The binder covers a patch on the GOLD domain of human SEC14-like protein 2 where strands bearing acidic and hydrophobic side chains meet several loops and the end of the domain. It is an antibody Fv, made of the chains VH and VL. All structures and binding effects described here are computed predictions, and none is an experimental finding.

Target sequence: KQQYEHSVQISRGSSHQVEYEILFPGCVLRWQFMSDGADVGFGIFLKTKMGERQRAGEMTEVLPNQRYNSHLVPEDGTLTCSDPGIYVLRFDNTYSFIHAKKVNFTVEV

Starting design: VH: EVQLVQSGAEVKKPGSSVKVSCKASGGTFRNYGFSWVRQAPGQGLEWMGGILPILGITNYAQKFQGRVTITADESTSTAYMELSSLRSEDTAVYYCARGLGLSGGFSFDSWGQGTLVTVSS VL: NFMLTQPHSVSESPGKTVTISCTRSSGSISRRYVYWYQQRPGSAPTTVIYRDDERPSGVPDRFSGSIDSSSNSASLTISGLKTEDEADYYCQSVDISLRQLVFGGGTKLTVL

Predicted starting complex, target first:
């Protein structure tokens, strides 16, 4: 019965970013994701510039980027957005030389 | 697709208050931000404030701080805006608008039809 | 806080291209997204550009948005003008520190 709202294929050496514009501090981002067949990196960042995709090192880290065994068990969590701004959920496959990753995810506020 | 339906036009005397409603249907209510934007005759759009119903948190434009109260009723999926101490300059069409994205971001994806409030002696 | 300044009116012939400017009075235009709304007479506004240059579904590709950091302005460009494009156009951005949304003064587009 678990159905995810989004599905993305992330090429080897690449990442995927999804942005959420938060005006009202105190909002709770709630996420859940699974990857197909292998682990995937995941972190949450706050943008410092608009208009262009920022690299992880150029953004303020809000949830540290880590690799998750989300192919074994769904990963879920919450983050309270204490500052207004653009929050970026980043799925990281930049460490993979060979394998693309399929990530299914849902984000609620 | 969400639809926002507002209460009908009102005529008010200076010094009184008005409360305009905005009912959301066909979409999610509690997780989206709802704003009120007014437009005086022949004039531009002016943001008054907004609310995030799930948290009950409001933001008001400095110009309206102290005169505007924005509330929401999750059980009826309805947002409200009350403006007190009305003056003739408050004659305007009042729009409600739902924010883009789940948290009501920085822009709007749906607008109500507008409510004309006329303040005259 | 800041203001967004737009020309009061612009006009152009059908088939031609028009550009509507939106100049930010303080702080950099490029640090916050700019959104554009179209309002036809007697109607509520609708979004035609979000996040500087993205079009919502259903908005023709002849509508485009851009940012010019050197003039501290955003622009809405409408090519291949049609009489149905005759409307008021508003830019909008956010003041993060005040948690407020700010609209430009609006531009009336006349298609002659």

Numbering runs sequentially along each chain and follows no antibody scheme. Binder residues carry VH or VL, and all others belong to the target. Each round alters the running best, initially the starting design, and is compared with it.

Does VH G33W with VL S30L impair binding, given that VH Gly33 only grazes Phe24 and VL Ser30 only grazes Met50? Yes, predicted binding is impaired, and the starting design stays.

The variant has no reliable pose, so its contacts cannot be read. Tryptophan may need more room than the glycine site offers, but either substitution could be responsible.

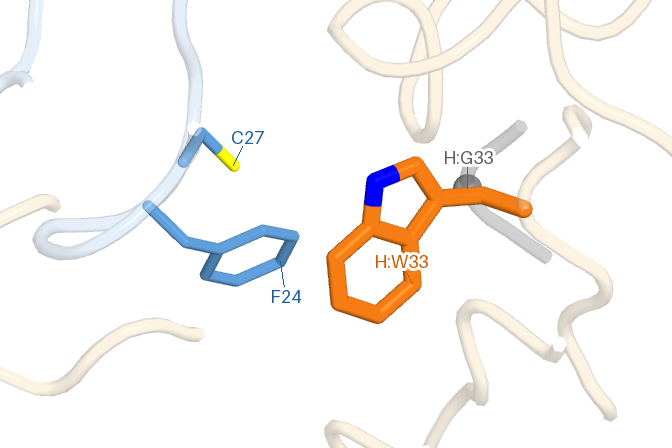
VH G33W is shown with target Phe24 and Cys27, with the old side chain in gray, the new one in orange and target residues in blue. Each close-up shows one of several predicted models, with close polar atoms joined by dashes; the text goes by what most predictions agree on, which may be fewer bonds.

VH Asn31 hydrogen-bonds to the backbone of Val109, while VH Gly105 lightly touches Glu21 and Leu23. Is VH N31I with VH G105Y a help, a hindrance, or neither? A hindrance, by prediction, and the pair is dropped.

The model cannot place this variant with confidence. An isoleucine side chain cannot make asparagine's hydrogen bond, and tyrosine may crowd CDR-H3, though the two effects cannot be separated.

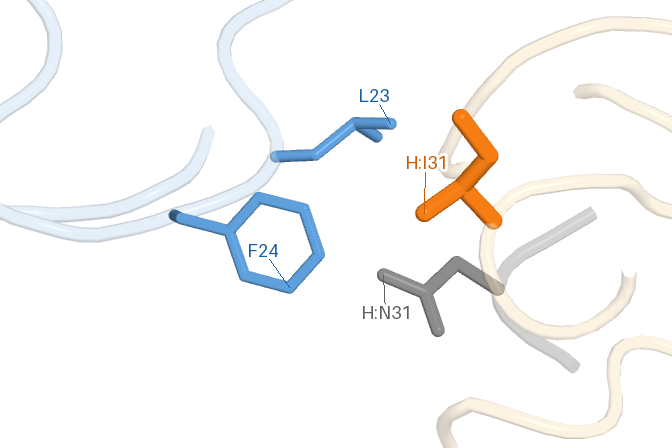
VH N31I is shown with target Leu23 and Phe24, the old binder overlaid on the new pose.

VL Arg32 brushes Met50, and VL Ile96 rests against Pro84. Is the variant with VL R32M and VL I96L worse at binding than the running best? No, it is predicted to be better, and both substitutions are carried forward.

VL Met32 now packs against Met50, and VL Leu96 reaches Gly85 as well as Pro84. Elsewhere, VL Arg99 gains contact with Leu23 and VH Asn59 leaves Phe24. Both new side chains plausibly fit this nonpolar patch more closely, so the credit goes to the pair.

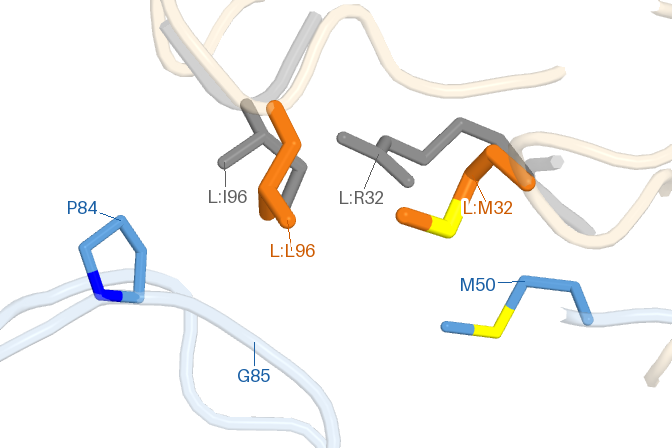
VL I96L and VL R32M are shown with target Met50, Pro84 and Gly85.

VH Ser107 in CDR-H3 scarcely meets Glu21, and the framework residue VL Tyr50 has no consistent target contact. Is binding worse or better with VH S107N and VL Y50H? Far worse, in the prediction, and neither is kept.

No dependable pose emerges, and the old contacts do not explain so large a loss. One or both residues may support the shape of the binding loops.

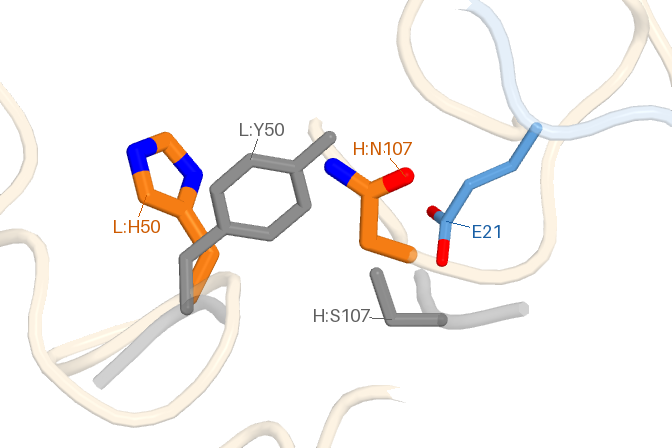
VH S107N and VL Y50H are shown with target Glu21.

VL Arg31 in CDR-L1 makes only glancing contact with Met50. Does VL R31D favour or disfavour binding? It favours modelled binding and joins the running best.

VL Asp31 itself just skims Met50 and Gly51. Around it, VL Ser30 gains a backbone hydrogen bond with Gly51, VL Tyr33 trades packing on Met50 for Glu19, VL Leu96 reaches Met50, and VL Arg51 loses its packing against Glu21. The facing target loop carries Lys47, Lys49 and Arg53, so replacing a positive charge with a negative one may help CDR-L1 settle beside it.

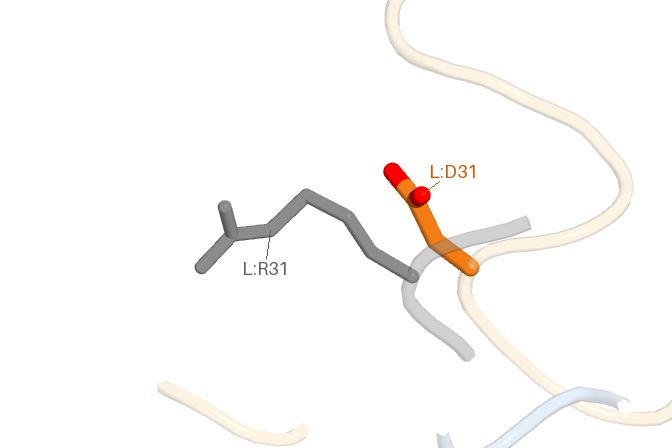
VL R31D is shown with no target residue near enough to be drawn.

VH Ser103 now lies against Ile22, and VL Ser30 has its backbone bond with Gly51. Does VH S103A with VL S30G impair binding? No, it improves computed binding, and both are retained.

VH Ala103 lightly touches the stretch from Glu21 to Phe24, along with Cys27 and Val109, while VL Gly30 only grazes Gly51. VH Leu102 gains packing against Glu108. The direct contacts do not explain the gain, although smaller residues may let their neighbours sit more comfortably.

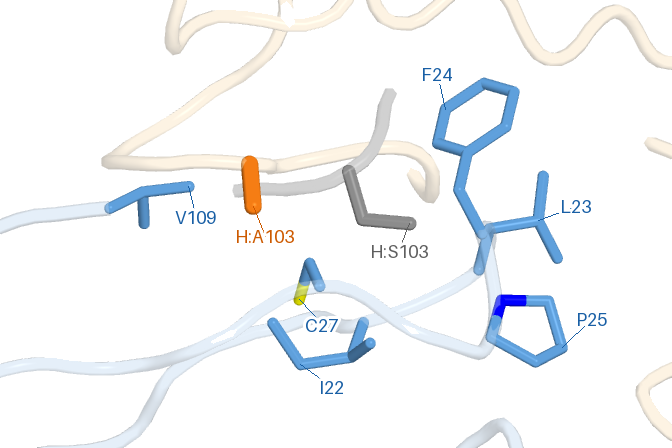
VH S103A is shown with target Ile22, Leu23, Phe24, Pro25, Cys27 and Val109.

VH Ile57 in CDR-H2 leans on Phe24. What is the verdict on VH I57T: a help, a hindrance, or neither? A help, the model predicts, and this variant becomes the running best.

VH Thr57 hardly reaches Phe24. In the other chain, VL Asp31 gains a backbone hydrogen bond with Met50 and VL Tyr33 meets Glu52, while VL Arg51 loses a hydrogen bond to the Glu19 backbone. A smaller, more polar side chain here may allow the whole Fv to seat itself differently.

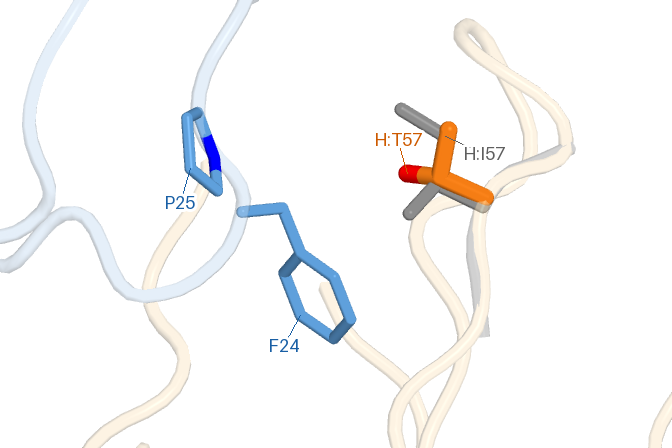
VH I57T is shown with target Phe24 and Pro25.

VH Ile54, also in CDR-H2, packs against Val109. Is the VH I54W variant worse at binding than the running best? Yes, it is predicted to be worse, so isoleucine stays.

VH Trp54 still meets Val109, and new contacts appear, including hydrogen bonds from VH Arg30 and VH Thr57 to the target backbone. However, VH Leu55 loses Cys27, and VH Leu102 loses Val107 and Glu108. The large ring probably displaces useful packing nearby.

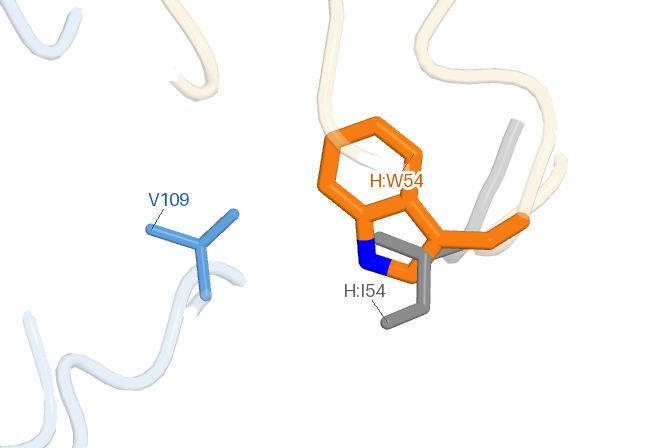
VH I54W is shown with target Val109.

VH Leu102 in CDR-H3 nestles among Tyr20, Val107, Glu108 and Val109. Is binding worse or better with VH L102F? Slightly worse, as computed, and leucine is kept.

VH Phe102 touches the same residues. Some contacts are gained, such as a backbone hydrogen bond from VH Phe106 to Glu21, but VH Asn31 and VH Ile54 come away from Val109, and VL Tyr33 from Glu52. The site seems to accept a larger hydrophobic group at a small cost to its surroundings.

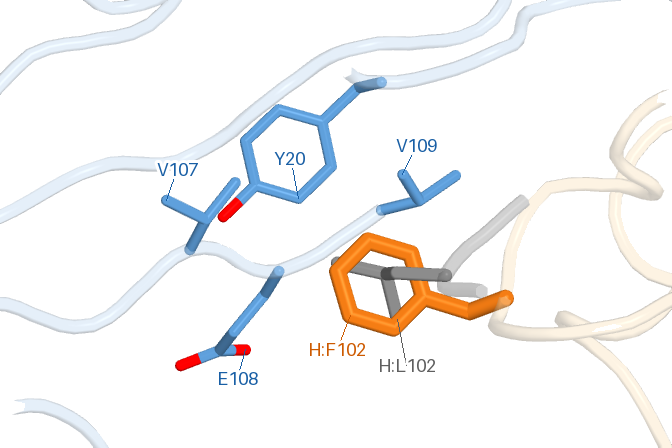
VH L102F is shown with target Tyr20, Val107, Glu108 and Val109.

VH Asn59 skims Leu23 and Phe24, whereas VH Phe106 sits against Glu21, Ile22, Leu23, Gly85 and Ile86. Does VH N59M with VH F106Y favour or disfavour binding? It strongly disfavours predicted binding, and the pair is discarded.

There is no trustworthy pose to inspect. Tyrosine's added hydroxyl may be hard to accommodate in a snug, largely nonpolar site, but the methionine could also contribute.

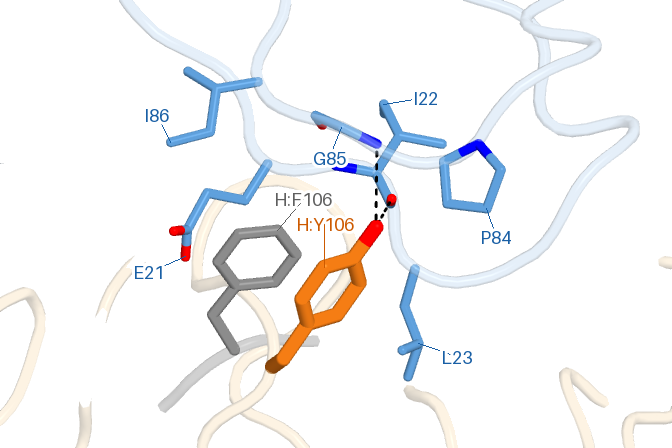
VH F106Y is shown with target Glu21, Ile22, Leu23, Pro84, Gly85 and Ile86.

VH Gly50 in CDR-H2 has only marginal contact with Phe24. Does VH G50M impair binding? Yes, modelled binding is greatly impaired, and glycine remains.

VH Met50 presses against Phe24, as VH Thr57 and VH Asn59 now do too. Meanwhile, VH Asn31 and VH Ile54 lose Val109, and VH Leu55 loses Gly26. Filling the space beside Phe24 may tip VH away from its other footholds, so extra local contact need not make a better interface.

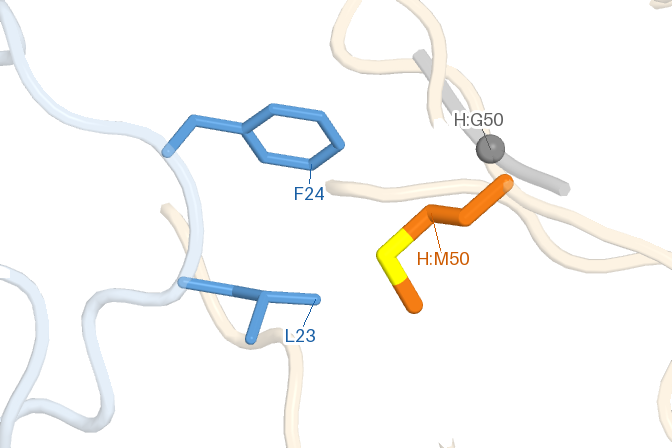
VH G50M is shown with target Leu23 and Phe24.

VH Gly104 brushes Glu21, and VL Asp52 brushes Gly51. Is VH G104D with VL D52Q a help, a hindrance, or neither? A hindrance to predicted binding, so the running best stands.

VL Gln52 hydrogen-bonds to the Gly51 backbone, but VH Asp104 puts its negative charge against Glu21. VL Arg51 now packs against that glutamate and loses its salt bridge to it. Crowding at Glu21, compounded by repulsion, is a likely cause, although this round isolates neither substitution.

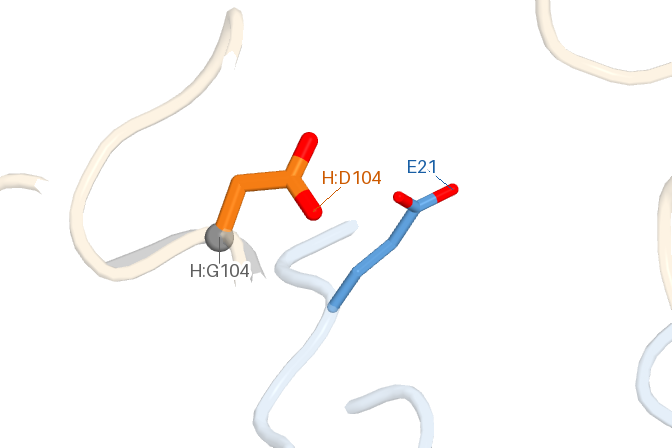
VH G104D is shown with target Glu21.

VL Asp31 shares a backbone hydrogen bond with Met50, and VL Leu96 covers Met50, Pro84 and Gly85. Is the variant with VL D31R and VL L96I, which restores both starting residues, worse at binding than the running best? Yes, it is expected to be worse, and the reversal is dropped.

VL Arg31 bonds to the Thr48 backbone instead, and VL Ile96 no longer reaches Met50. Backbone bonds along CDR-H3 rearrange, and VH Leu102 loses Tyr20 and Val107. This agrees with the earlier preference for VL Asp31, while leucine's own contribution remains uncertain.

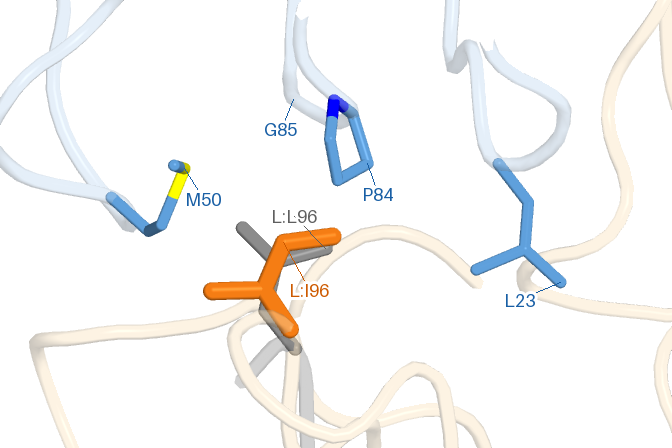
VL L96I is shown with target Leu23, Met50, Pro84 and Gly85.

Is binding worse or better with VH G104R, which replaces the glycine grazing Glu21 with a positive residue? Far worse, according to the model, and glycine is kept.

VH Arg104 lies against Glu21 and hydrogen-bonds to the Glu19 backbone. Despite some added packing elsewhere, VH Asn31 and VH Ile54 lose Val109, and VH Leu102 loses Tyr20. Since variants with either charge fare worse, this position probably needs glycine's small size or backbone freedom.

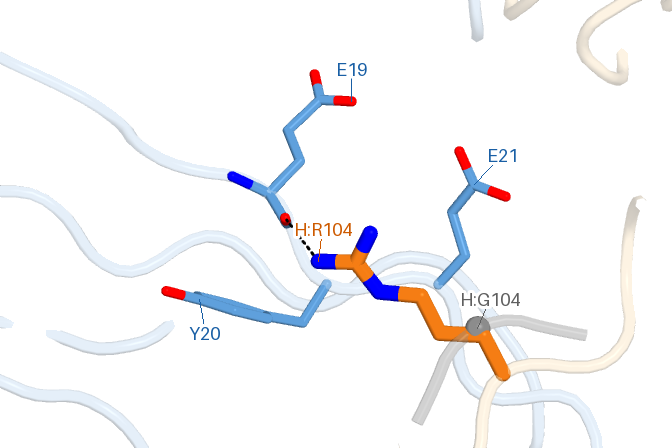
VH G104R is shown with target Glu19, Tyr20 and Glu21.

VH Ile51 just reaches Phe24, while VL Arg51 forms a salt bridge with Glu21 and sits near the like charge of Arg53. Does VH I51H with VL R51D favour or disfavour binding? It heavily disfavours computed binding, and neither is adopted.

The pose is too uncertain to interpret. Aspartate might ease repulsion from Arg53, but it would replace the attraction to Glu21 with repulsion. The histidine may separately disturb CDR-H2.

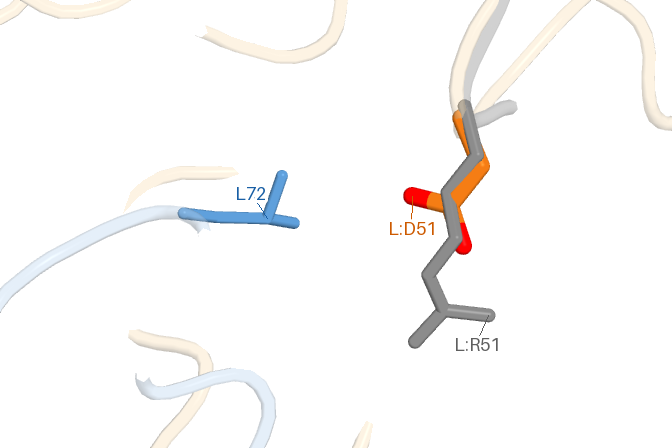
VL R51D is shown with target Leu72, the old binder overlaid on the new pose.

The overall best design carries VH I57T and S103A together with VL S30G, R31D, R32M and I96L. It is predicted to bind far better than the start, with moderate confidence in its modelled interface.

Final design: VH: EVQLVQSGAEVKKPGSSVKVSCKASGGTFRNYGFSWVRQAPGQGLEWMGGILPILGTTNYAQKFQGRVTITADESTSTAYMELSSLRSEDTAVYYCARGLGLAGGFSFDSWGQGTLVTVSS VL: NFMLTQPHSVSESPGKTVTISCTRSSGSIGDMYVYWYQQRPGSAPTTVIYRDDERPSGVPDRFSGSIDSSSNSASLTISGLKTEDEADYYCQSVDLSLRQLVFGGGTKLTVL

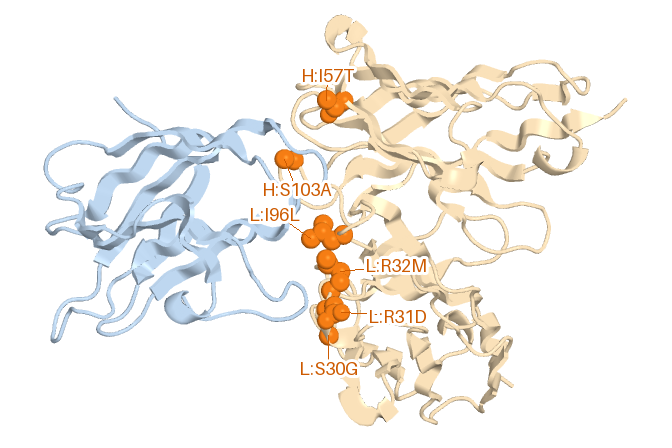
The whole final complex is shown with the target in pale blue, the binder in pale orange and the side chains that differ from the start as orange spheres.

Against this target, the predictions favour hydrophobic anchors in CDR-H3, with VH Leu102 beside Tyr20 and Val109, VH Phe106 beside Leu23 and Ile86, and small residues between them. The acidic strand suits polar partners: VL Arg51 and VL Tyr35 for Glu21, and VL Tyr33 for Glu19. Around Met50 and Pro84, they favour the nonpolar pair VL Met32 and VL Leu96, with VL Gly30 and the acidic VL Asp31 bonding backbone to backbone with the target loop.

In CDR-H2 they favour modest size, with aliphatic VH Leu52, VH Ile54 and VH Leu55 and a small polar VH Thr57. They argue against added bulk at VH positions 50, 54 and 104, against negative charge facing Glu21, and against gaining contact with Phe24 at the expense of packing around Val109.